Designing a minibinder for a Rieske domain-containing protein

This site on a Rieske domain-containing protein from Sphingobacteriaceae poses a problem of mixed chemistry. Acidic side chains and an arginine lie among greasy residues and glycines that leave the backbone exposed, and covering any polar group costs it contact with water.

Target sequence: MKPRQFKTKSFLWKICPLLIFIVCGCGKDYYGIPEVVVNQTFSTTQYHELEVAGGYAVSETGGVAGIIVYNTGSGYVAYDRCSTVNPEKKCAVNVDDTGIILVDPCSGAKYDIRSGMPSKAPAERPLKPYQVRRDGNLIRVIN

Starting binder, 93 residues: DYYKNYEEVNGDVVIGPDKYVYLFEIDKDLYEALFEFFKKKGYSKSEEDDELIKKILDDLKKEYGEDNVKLDMAFVRKSGDEYKLILLVLIRQ

Structure prediction before any mutation:
């Protein structure tokens, strides 16, 4: 049961390939958005709006194209700002006037900030999500 | 739908079936009052307990029918010198 070229005999060896690591696709990507380390903190005393539903904070750094954190009213969600349309261009999505739609200014693609799901062509795939933990006044975005 | 109609007039985006976004321009004092109201609400208060929000929803219910209107989300937003109240409303037609 070996992914890569298995030869029975090399079972001994394949077990070697960090097999597991063999993970050619493991750290691969998210619809063409590369995996990078994310460990970023947002203070609700600095980003006051994060204390209420509909509030958000934007960082132009972190992740592939920056990070958005959003208060859904029942918790927090966070995404990489990198559009899933032509992700190699690393075009960053922005929040529109409604406060609930994210727009890729390069392609016109749109996403629902509450779920990251595409809401307008050419977007077809959700924004890359990150995990969020809250510790007092600190909201941590991690992967 | 307010956002849906807005987007459809521009030919663009739906939030989802039966979901409408209403944007209201408000002044800074009302923004701050609503912000504190919503911040406090994290302890189980209904968003419909706000007098303005309740009035808006009652008007929508008169137009579309009491059982056809439900508030999904309410929040306030500041952008530069502009302050807005946003309501995401489910309206069944």
């Amino acid at each position: 049961m070996k992914p890569r070229q298995f030869k029975t005999k090399s079972f001994l060896w394949k077990i070697c390939p960090l097999l597991i690591f063999i993970v050619c696709g493991c750290g691969k990507d998210y619809y063409g958005i590369p995996e990078v380390v994310v460990n970023q903190t947002f203070s609700t005393t600095q980003y006051h709006e994060l204390e209420v539903a509909g509030g958000y904070a934007v960082s132009e750094t972190g992740g592939v194209a920056g990070i958005i954190v959003y208060n859904t009213g029942s918790g927090y969600v966070a995404y990489d700002r990198c559009s899933t349309v032509n992700p190699e261009k690393k075009c960053a999505v922005n929040v529109d006037d409604t406060g609930i739609i994210l727009v890729d200014p390069c392609s016109g693609a749109k996403y629902d900030i509450r779920s990251g799901m595409p809401s307008k062509a050419p977007a077809e795939r959700p924004l890359k999500p990150y995990q969020v933990r809250r510790d007092g006044n600190l909201i941590r975005v991690i992967n | 739908d307010y956002y849906k109609n807005y987007e459809e007039v521009n030919g663009d985006v739906v939030i989802g079936p039966d979901k409408y976004v209403y944007l209201f321009e408000i002044d800074k004092d009302l923004y701050e009052a609503l912000f504190e109201f919503f911040k406090k609400k994290g302890y189980s208060k209904s968003e419909e307990d706000d007098e303005l929000i309740k009035k808006i929803l009652d008007d929508l219910k008169k137009e579309y029918g009491e059982d056809n209107v439900k508030l999904d989300m309410a929040f306030v937003r500041k952008s530069g010198d502009e302050y807005k109240l946003i309501l995401l409303v489910l309206i069944r037609q």

All structures and binding outcomes here come from prediction, and none from experiment. Each variant mutates the working design, the best binder so far, and is compared with it.

1. Do L23D, F75N and R77F help or harm binding? Result: They harm it greatly, by prediction. In the working design, these strand positions cover target Thr98 (Leu23), pack on target Gly54, Gly99 and Ile100 (Phe75), and hydrogen-bond to target Tyr56 and the Asp96–Asp97 backbone (Arg77). The variant has no reliable pose, so no single mutation can be blamed.

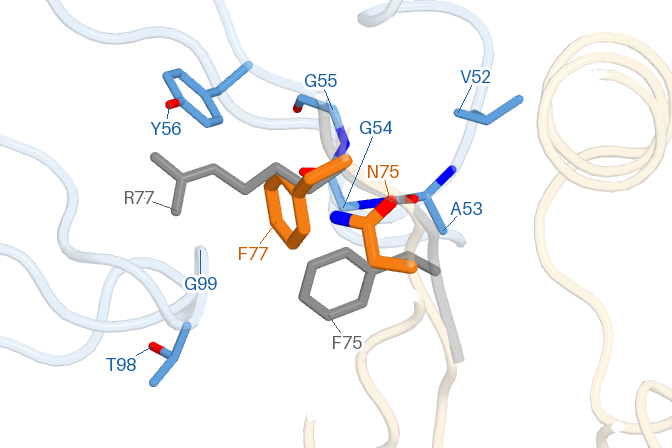
R77F and F75N near target Gly54, Tyr56 and Gly99, with the variant laid onto the earlier pose; old side chains are gray, new ones orange and target residues blue. In every panel, a dashed line is a polar contact in that particular model; only those that persist from model to model count as bonds in the text.

2. Are K39M, F75D and K78P harmful or helpful? Result: Very harmful, the prediction suggests. No dependable pose emerges. Methionine cannot keep the salt bridge from the binder's first helix to target Glu51. In the third strand, Asp75 may bury a charge and Pro78 may distort the backbone.

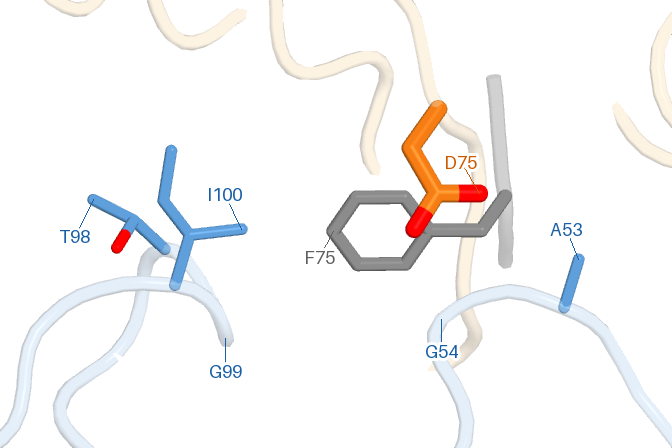
F75D beside target Gly54, Gly99 and Ile100.

3. Does the I15W, M73D, K78N variant improve binding? Result: No, it is a large predicted regression. On the binder's strands, Trp15 packs on target Ile100 and Asp112, Asp73 trades packing on target Ala53 for a salt bridge to Arg114, and Asn78 makes a backbone hydrogen bond to target Glu49. However, the pose shifts, breaking binder Lys39's salt bridge and Arg77's bond to target Asp96. The losses may outweigh the gains.

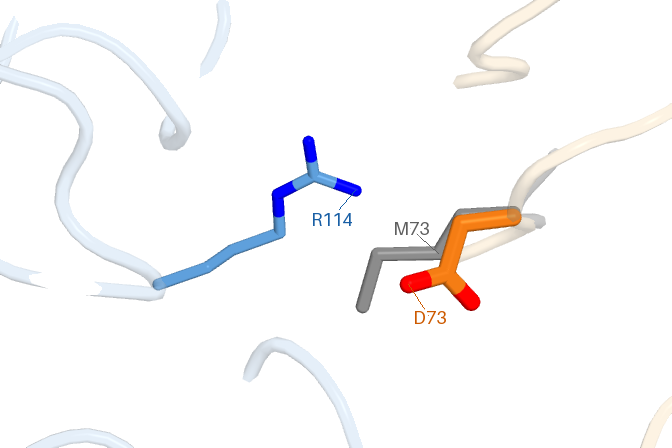
M73D and target Arg114, with the old binder laid onto the new pose.

4. How would L23I and L88Y change the interaction? Result: They would weaken it sharply, as modelled. The original strand leucines rest on target Thr98 and Ile100, respectively. The variant cannot be placed with confidence, perhaps because the larger, more polar Tyr88 fits poorly.

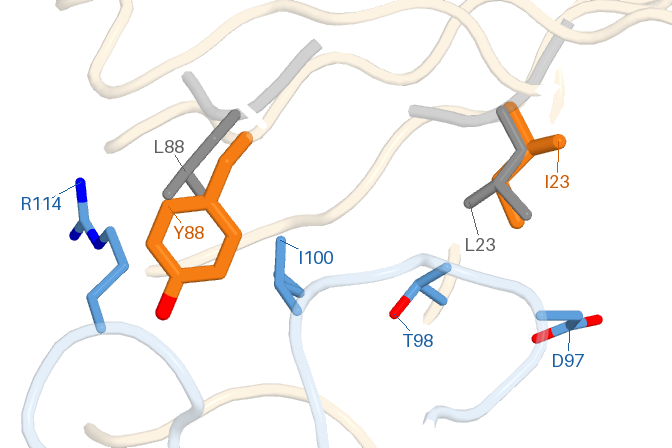
L88Y and L23I near target Thr98, Ile100 and Arg114.

5. Could E7L, F75L and R77T weaken the interaction? Result: Yes, a steep drop is predicted. The binder's loop residue Glu7 has no stable target contact, so the strand mutations are likelier causes of the uncertain pose. Threonine probably lacks arginine's reach toward the target.

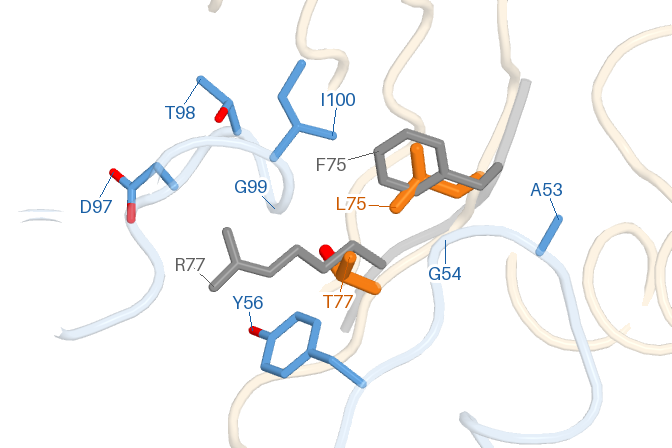
F75L and R77T near target Gly54, Tyr56 and Asp97.

6. Do E7L, F35I and I86V help or harm binding? Result: They harm predicted binding. Binder position 7 stays clear of the target, and 86 still grazes target Thr98. On the helix, Phe35 covers target His48, Glu49 and Val52, whereas Ile35 reaches only Val52. Neighboring Phe38 and Lys39 lose their packing and salt bridge, respectively, suggesting that the broad ring helps seat the helix.

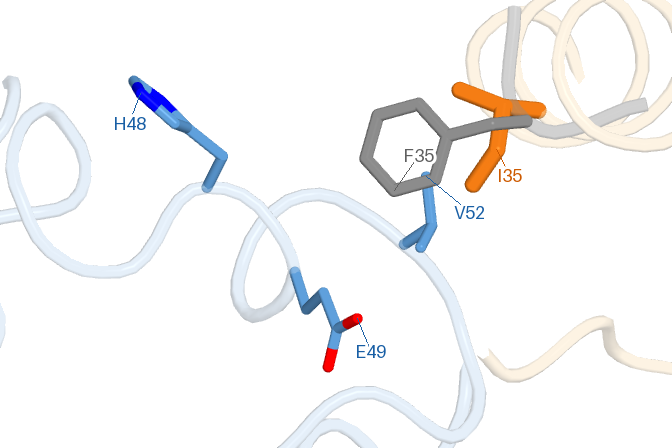
F35I against target His48, Glu49 and Val52.

7. Are F35A, M73N and R77I harmful or helpful? Result: Severely harmful, according to the prediction. No convincing pose remains. The binder gives up its helix ring, its methionine on target Ala53 and its hydrogen-bonding arginine, plausibly undermining helix and strand contacts together.

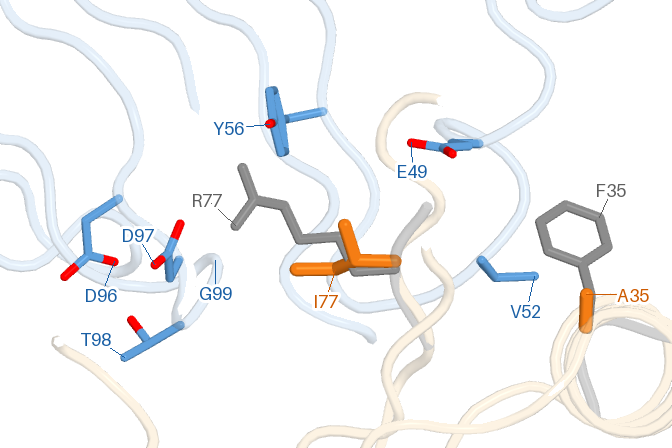
R77I and F35A near target Glu49, Val52 and Tyr56, with the variant laid onto the earlier pose.

8. Does the S79K, I86L variant improve binding? Result: No, predicted binding falls a long way. Strand residue Leu86 packs on target Thr98, which isoleucine only brushes. Lys79 just reaches target Asp97, where serine has no steady contact, and binder Lys78 gains a backbone bond to target Glu49. These contacts do not explain the decline.

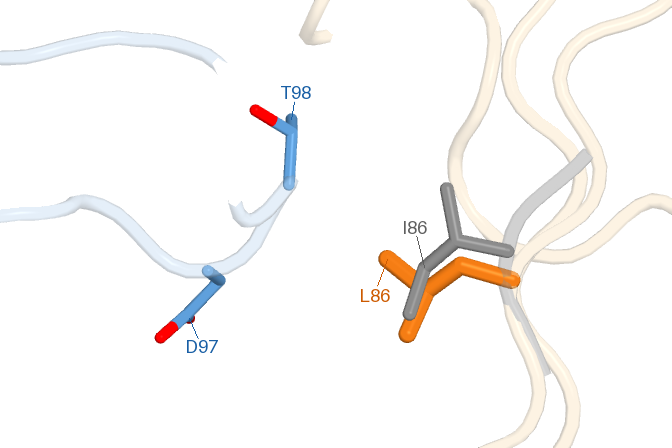
I86L beside target Asp97 and Thr98.

9. How would D12F, I15Y and R77K change the interaction? Result: They are expected to weaken it greatly. The pose becomes unreliable. Phe12 removes the binder loop's salt bridges to target Lys110 and Lys120, and Tyr15 adds bulk near target Ile100. Lys77 keeps the charge but lacks arginine's flat, branched tip.

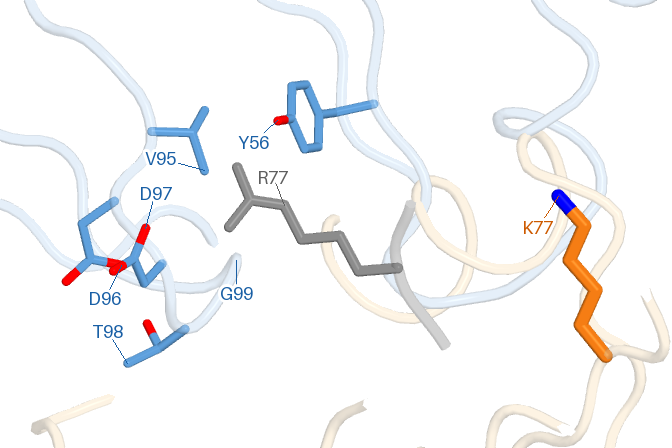
R77K near target Tyr56, Asp96 and Asp97, with the variant laid onto the earlier pose.

10. Could L23I and I86L weaken the interaction? Result: Unlikely; they are predicted to strengthen it. Leu86 packs on target Thr98, while Ile23 eases back to a light touch on Asp97 and Thr98. Binder Asp12 stops packing on target Lys120. The two strand residues may share the threonine's surface better this way, which casts suspicion on their earlier partners, L88Y and S79K. This becomes the working design.

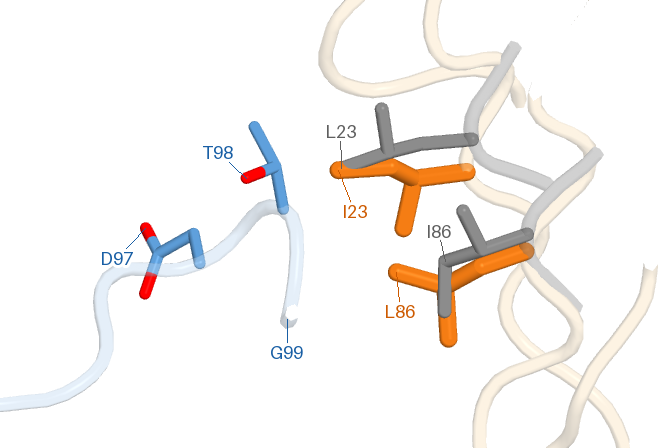
I86L and L23I around target Asp97 and Thr98.

11. Do Y31H, F38M and L88W help or harm binding? Result: They harm it badly, by prediction. No trustworthy pose is found. On the helix, the shorter His31 may miss tyrosine's hydrogen bond to target Glu49, and Met38 replaces a ring on target Val52. Trp88, like Tyr88, may crowd target Ile100.

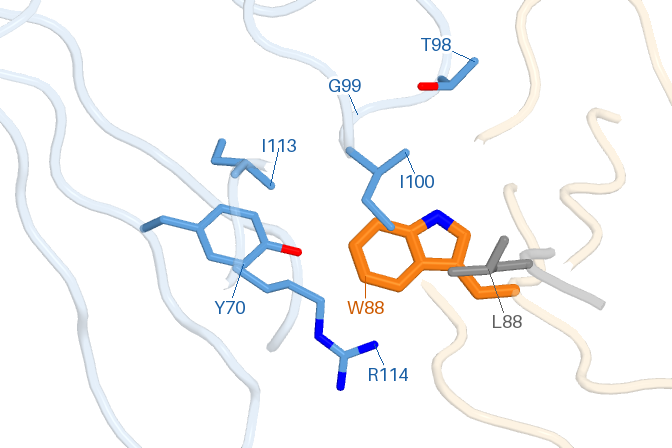
L88W near target Tyr70, Ile100 and Arg114.

12. Are V14Y, Y31K and R77Y harmful or helpful? Result: Strongly harmful, it appears from the model. Strand residue Val14 packs on target Ile100 and Ile101, where tyrosine may be too large. The binder's hydrogen-bonding side chains at 31 and 77 change too, and the uncertain pose cannot separate these effects.

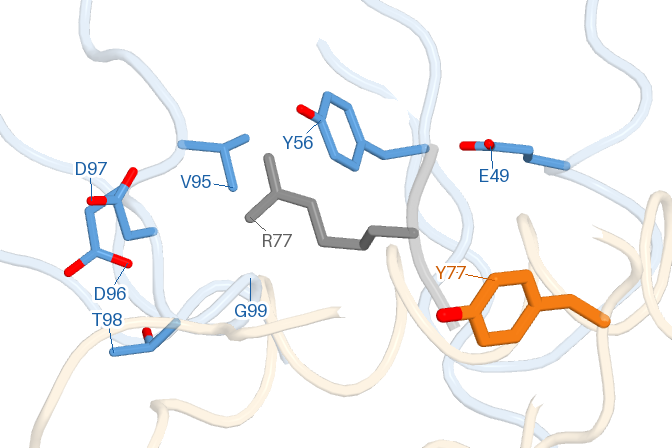
R77Y near target Tyr56, Asp96 and Asp97, with the variant laid onto the earlier pose.

13. Does the I15L, F38M, L86F variant improve binding? Result: No; predicted binding is about the same. Each replacement stays hydrophobic and keeps its target partners: Leu15 on Ile100 and Ile101, Met38 on Val52, and Phe86 on Thr98. Binder Met73 gains packing on target Tyr70, while Arg77 loses its bonds to target Tyr56 and Asp96. The working design stays.

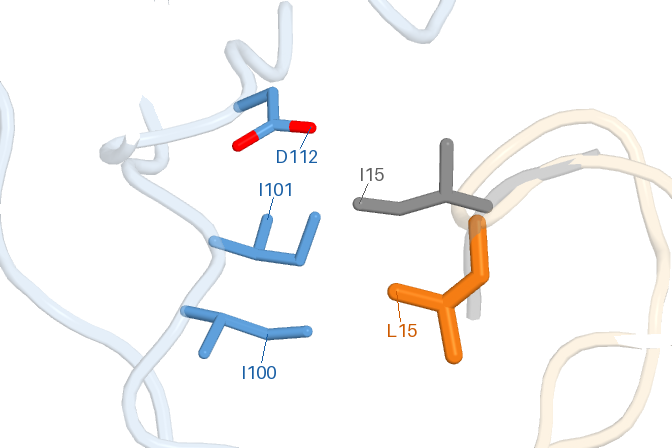
I15L beside target Ile100, Ile101 and Asp112.

14. How would Y31F, D72L and R77I change the interaction? Result: They would weaken it markedly, as computed. The binder loses the hydroxyl that bonds to target Glu49, the strand carboxylate that pairs with target Arg114, and the arginine against target Tyr56. Greasy groups facing polar partners may explain why no clear pose forms.

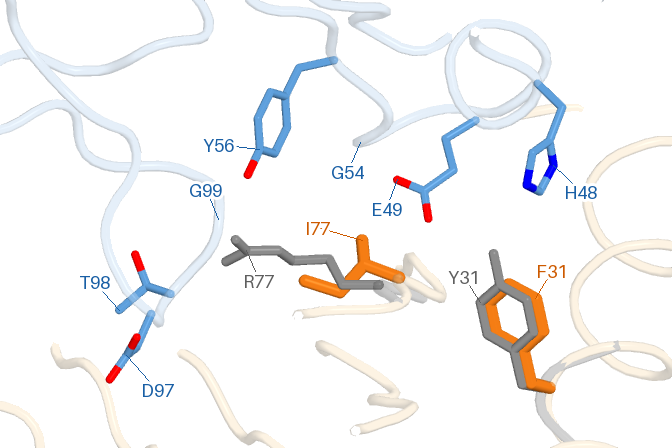
R77I and Y31F near target Glu49, Tyr56 and Asp97, with the variant laid onto the earlier pose.

15. Could F35Y, K39L and R77M weaken the interaction? Result: Yes, the predicted loss is large. The pose is again in doubt. Tyr35 adds a hydroxyl to a packed helix ring, while Leu39 and Met77 remove positive charges near target Glu51 and Asp97, probably a poor match for this acidic surface.

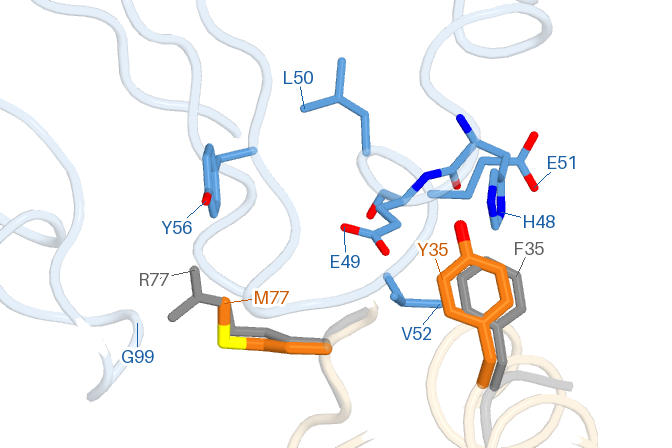
R77M and F35Y near target His48, Val52 and Tyr56, with the variant laid onto the earlier pose.

16. Do P17E, K19E and F75S help or harm binding? Result: They help, by prediction. On the second strand, Glu19 turns a like-charge encounter with target Arg114 into a salt bridge. Ser75 swaps ring packing for a hydrogen bond to the target's Ala53 backbone, and loop position 17 stays out of contact. The pose shifts: binder Ile15 and Met73 gain packing on target Thr98 and Gly54, Leu88 loosens from target Ile100, and Arg77 loses its bonds to target Tyr56 and Asp96. Charge pairing and reseating may both contribute, and all these mutations are kept.

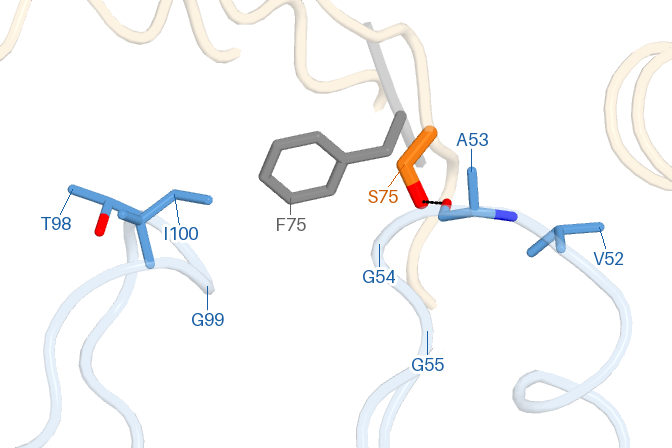
F75S beside target Ala53, Gly54 and Gly99.

17. Are E8G, I15V and L60I harmful or helpful? Result: Helpful, the prediction suggests. The smaller Val15 still packs on target Thr98, Ile100 and Ile101. Binder positions 8, in a loop, and 60, in the second helix, make no lasting target contact. The pose shifts, but the contacts leave the gain unexplained. This becomes the working design.

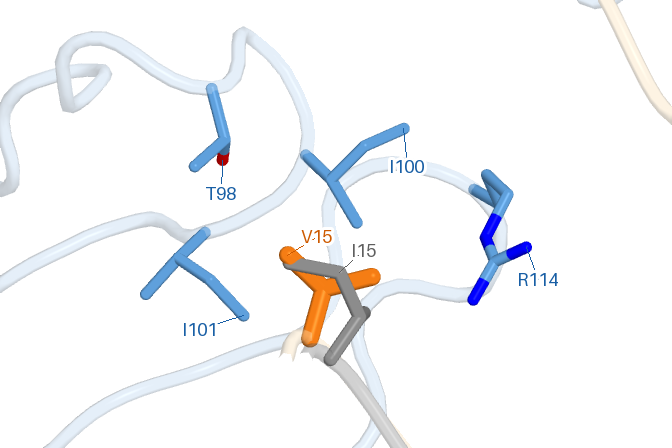
I15V against target Thr98, Ile100 and Ile101.

18. Does the V15A, S75P, L88V variant improve binding? Result: No, it is a major computed regression. No credible pose survives. Ala15 offers less surface to the target's isoleucines, and Val88 shortens an already marginal contact. Pro75 lacks the hydroxyl to bond with target Ala53 and may disrupt the strand.

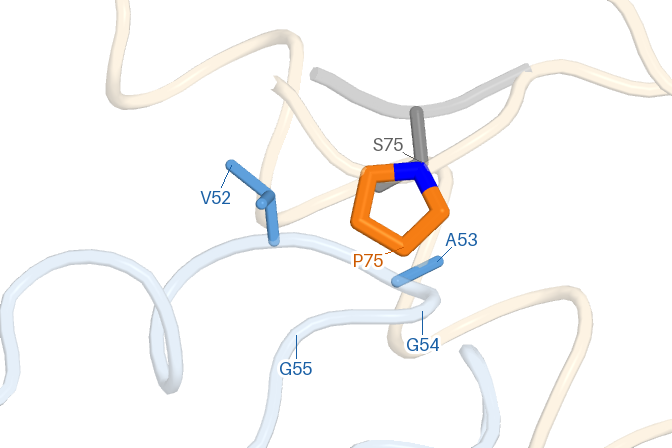
S75P near target Ala53 and Gly54, with the variant laid onto the earlier pose.

19. How would D29S and L90I change the interaction? Result: They would likely leave predicted binding much the same. Neither helix position 29 nor strand position 90 of the binder holds a steady target contact, before or after. The working design stays.

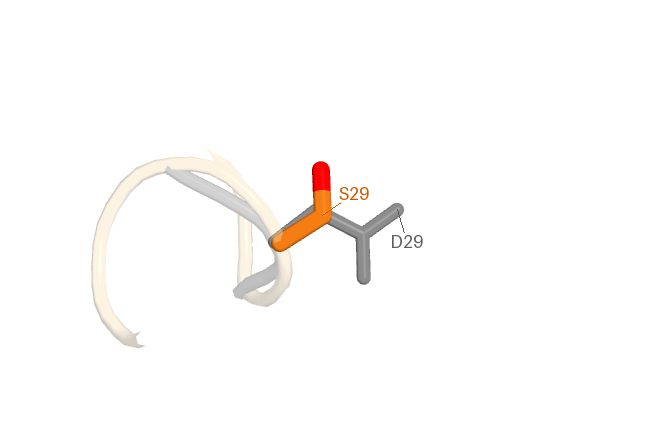
D29S, with no target residue close enough to be drawn.

The best design is variant 17, carrying E8G, I15V, P17E, K19E, L23I, L60I, F75S and I86L. Its interface is modelled with confidence, and its predicted binding is far better than the starting binder's.

Final sequence: DYYKNYEGVNGDVVVGEDEYVYIFEIDKDLYEALFEFFKKKGYSKSEEDDELIKKILDDIKKEYGEDNVKLDMASVRKSGDEYKLLLLVLIRQ

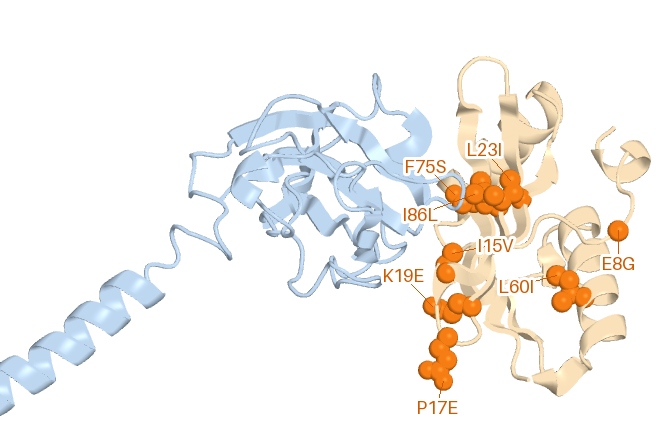
The whole final complex, with the target pale blue, the binder pale orange and the side chains that differ from the start as orange spheres.

What does this target want from a binder? The predictions favor moderate hydrophobic side chains over the target's Asp97–Ile101 stretch: binder Val13, Val15, Val21, Ile23 and Leu86. On the helix, they favor Phe35 across target His48, Glu49 and Val52, a hydrophobe at 38, and Tyr31 as a hydrogen-bond donor to target Glu49. Binder Lys39 rests on target Glu51, and the Lys78 backbone also bonds to target Glu49.

They also favor an acid at binder position 19 facing target Arg114, with Met73 packing on target Ala53 and Gly54 and a small hydroxyl at 75 bonding to the Ala53 backbone. Arg77, which ends up packed on target Tyr56, is best kept: every variant replacing it loses a reliable pose, though its bonds to Tyr56 and Asp96 appear dispensable.

The predictions discourage aromatic residues at binder positions 15 and 88, smaller side chains at 35, and proline in the third strand. Because every variant combines mutations, these preferences remain inferences about individual positions.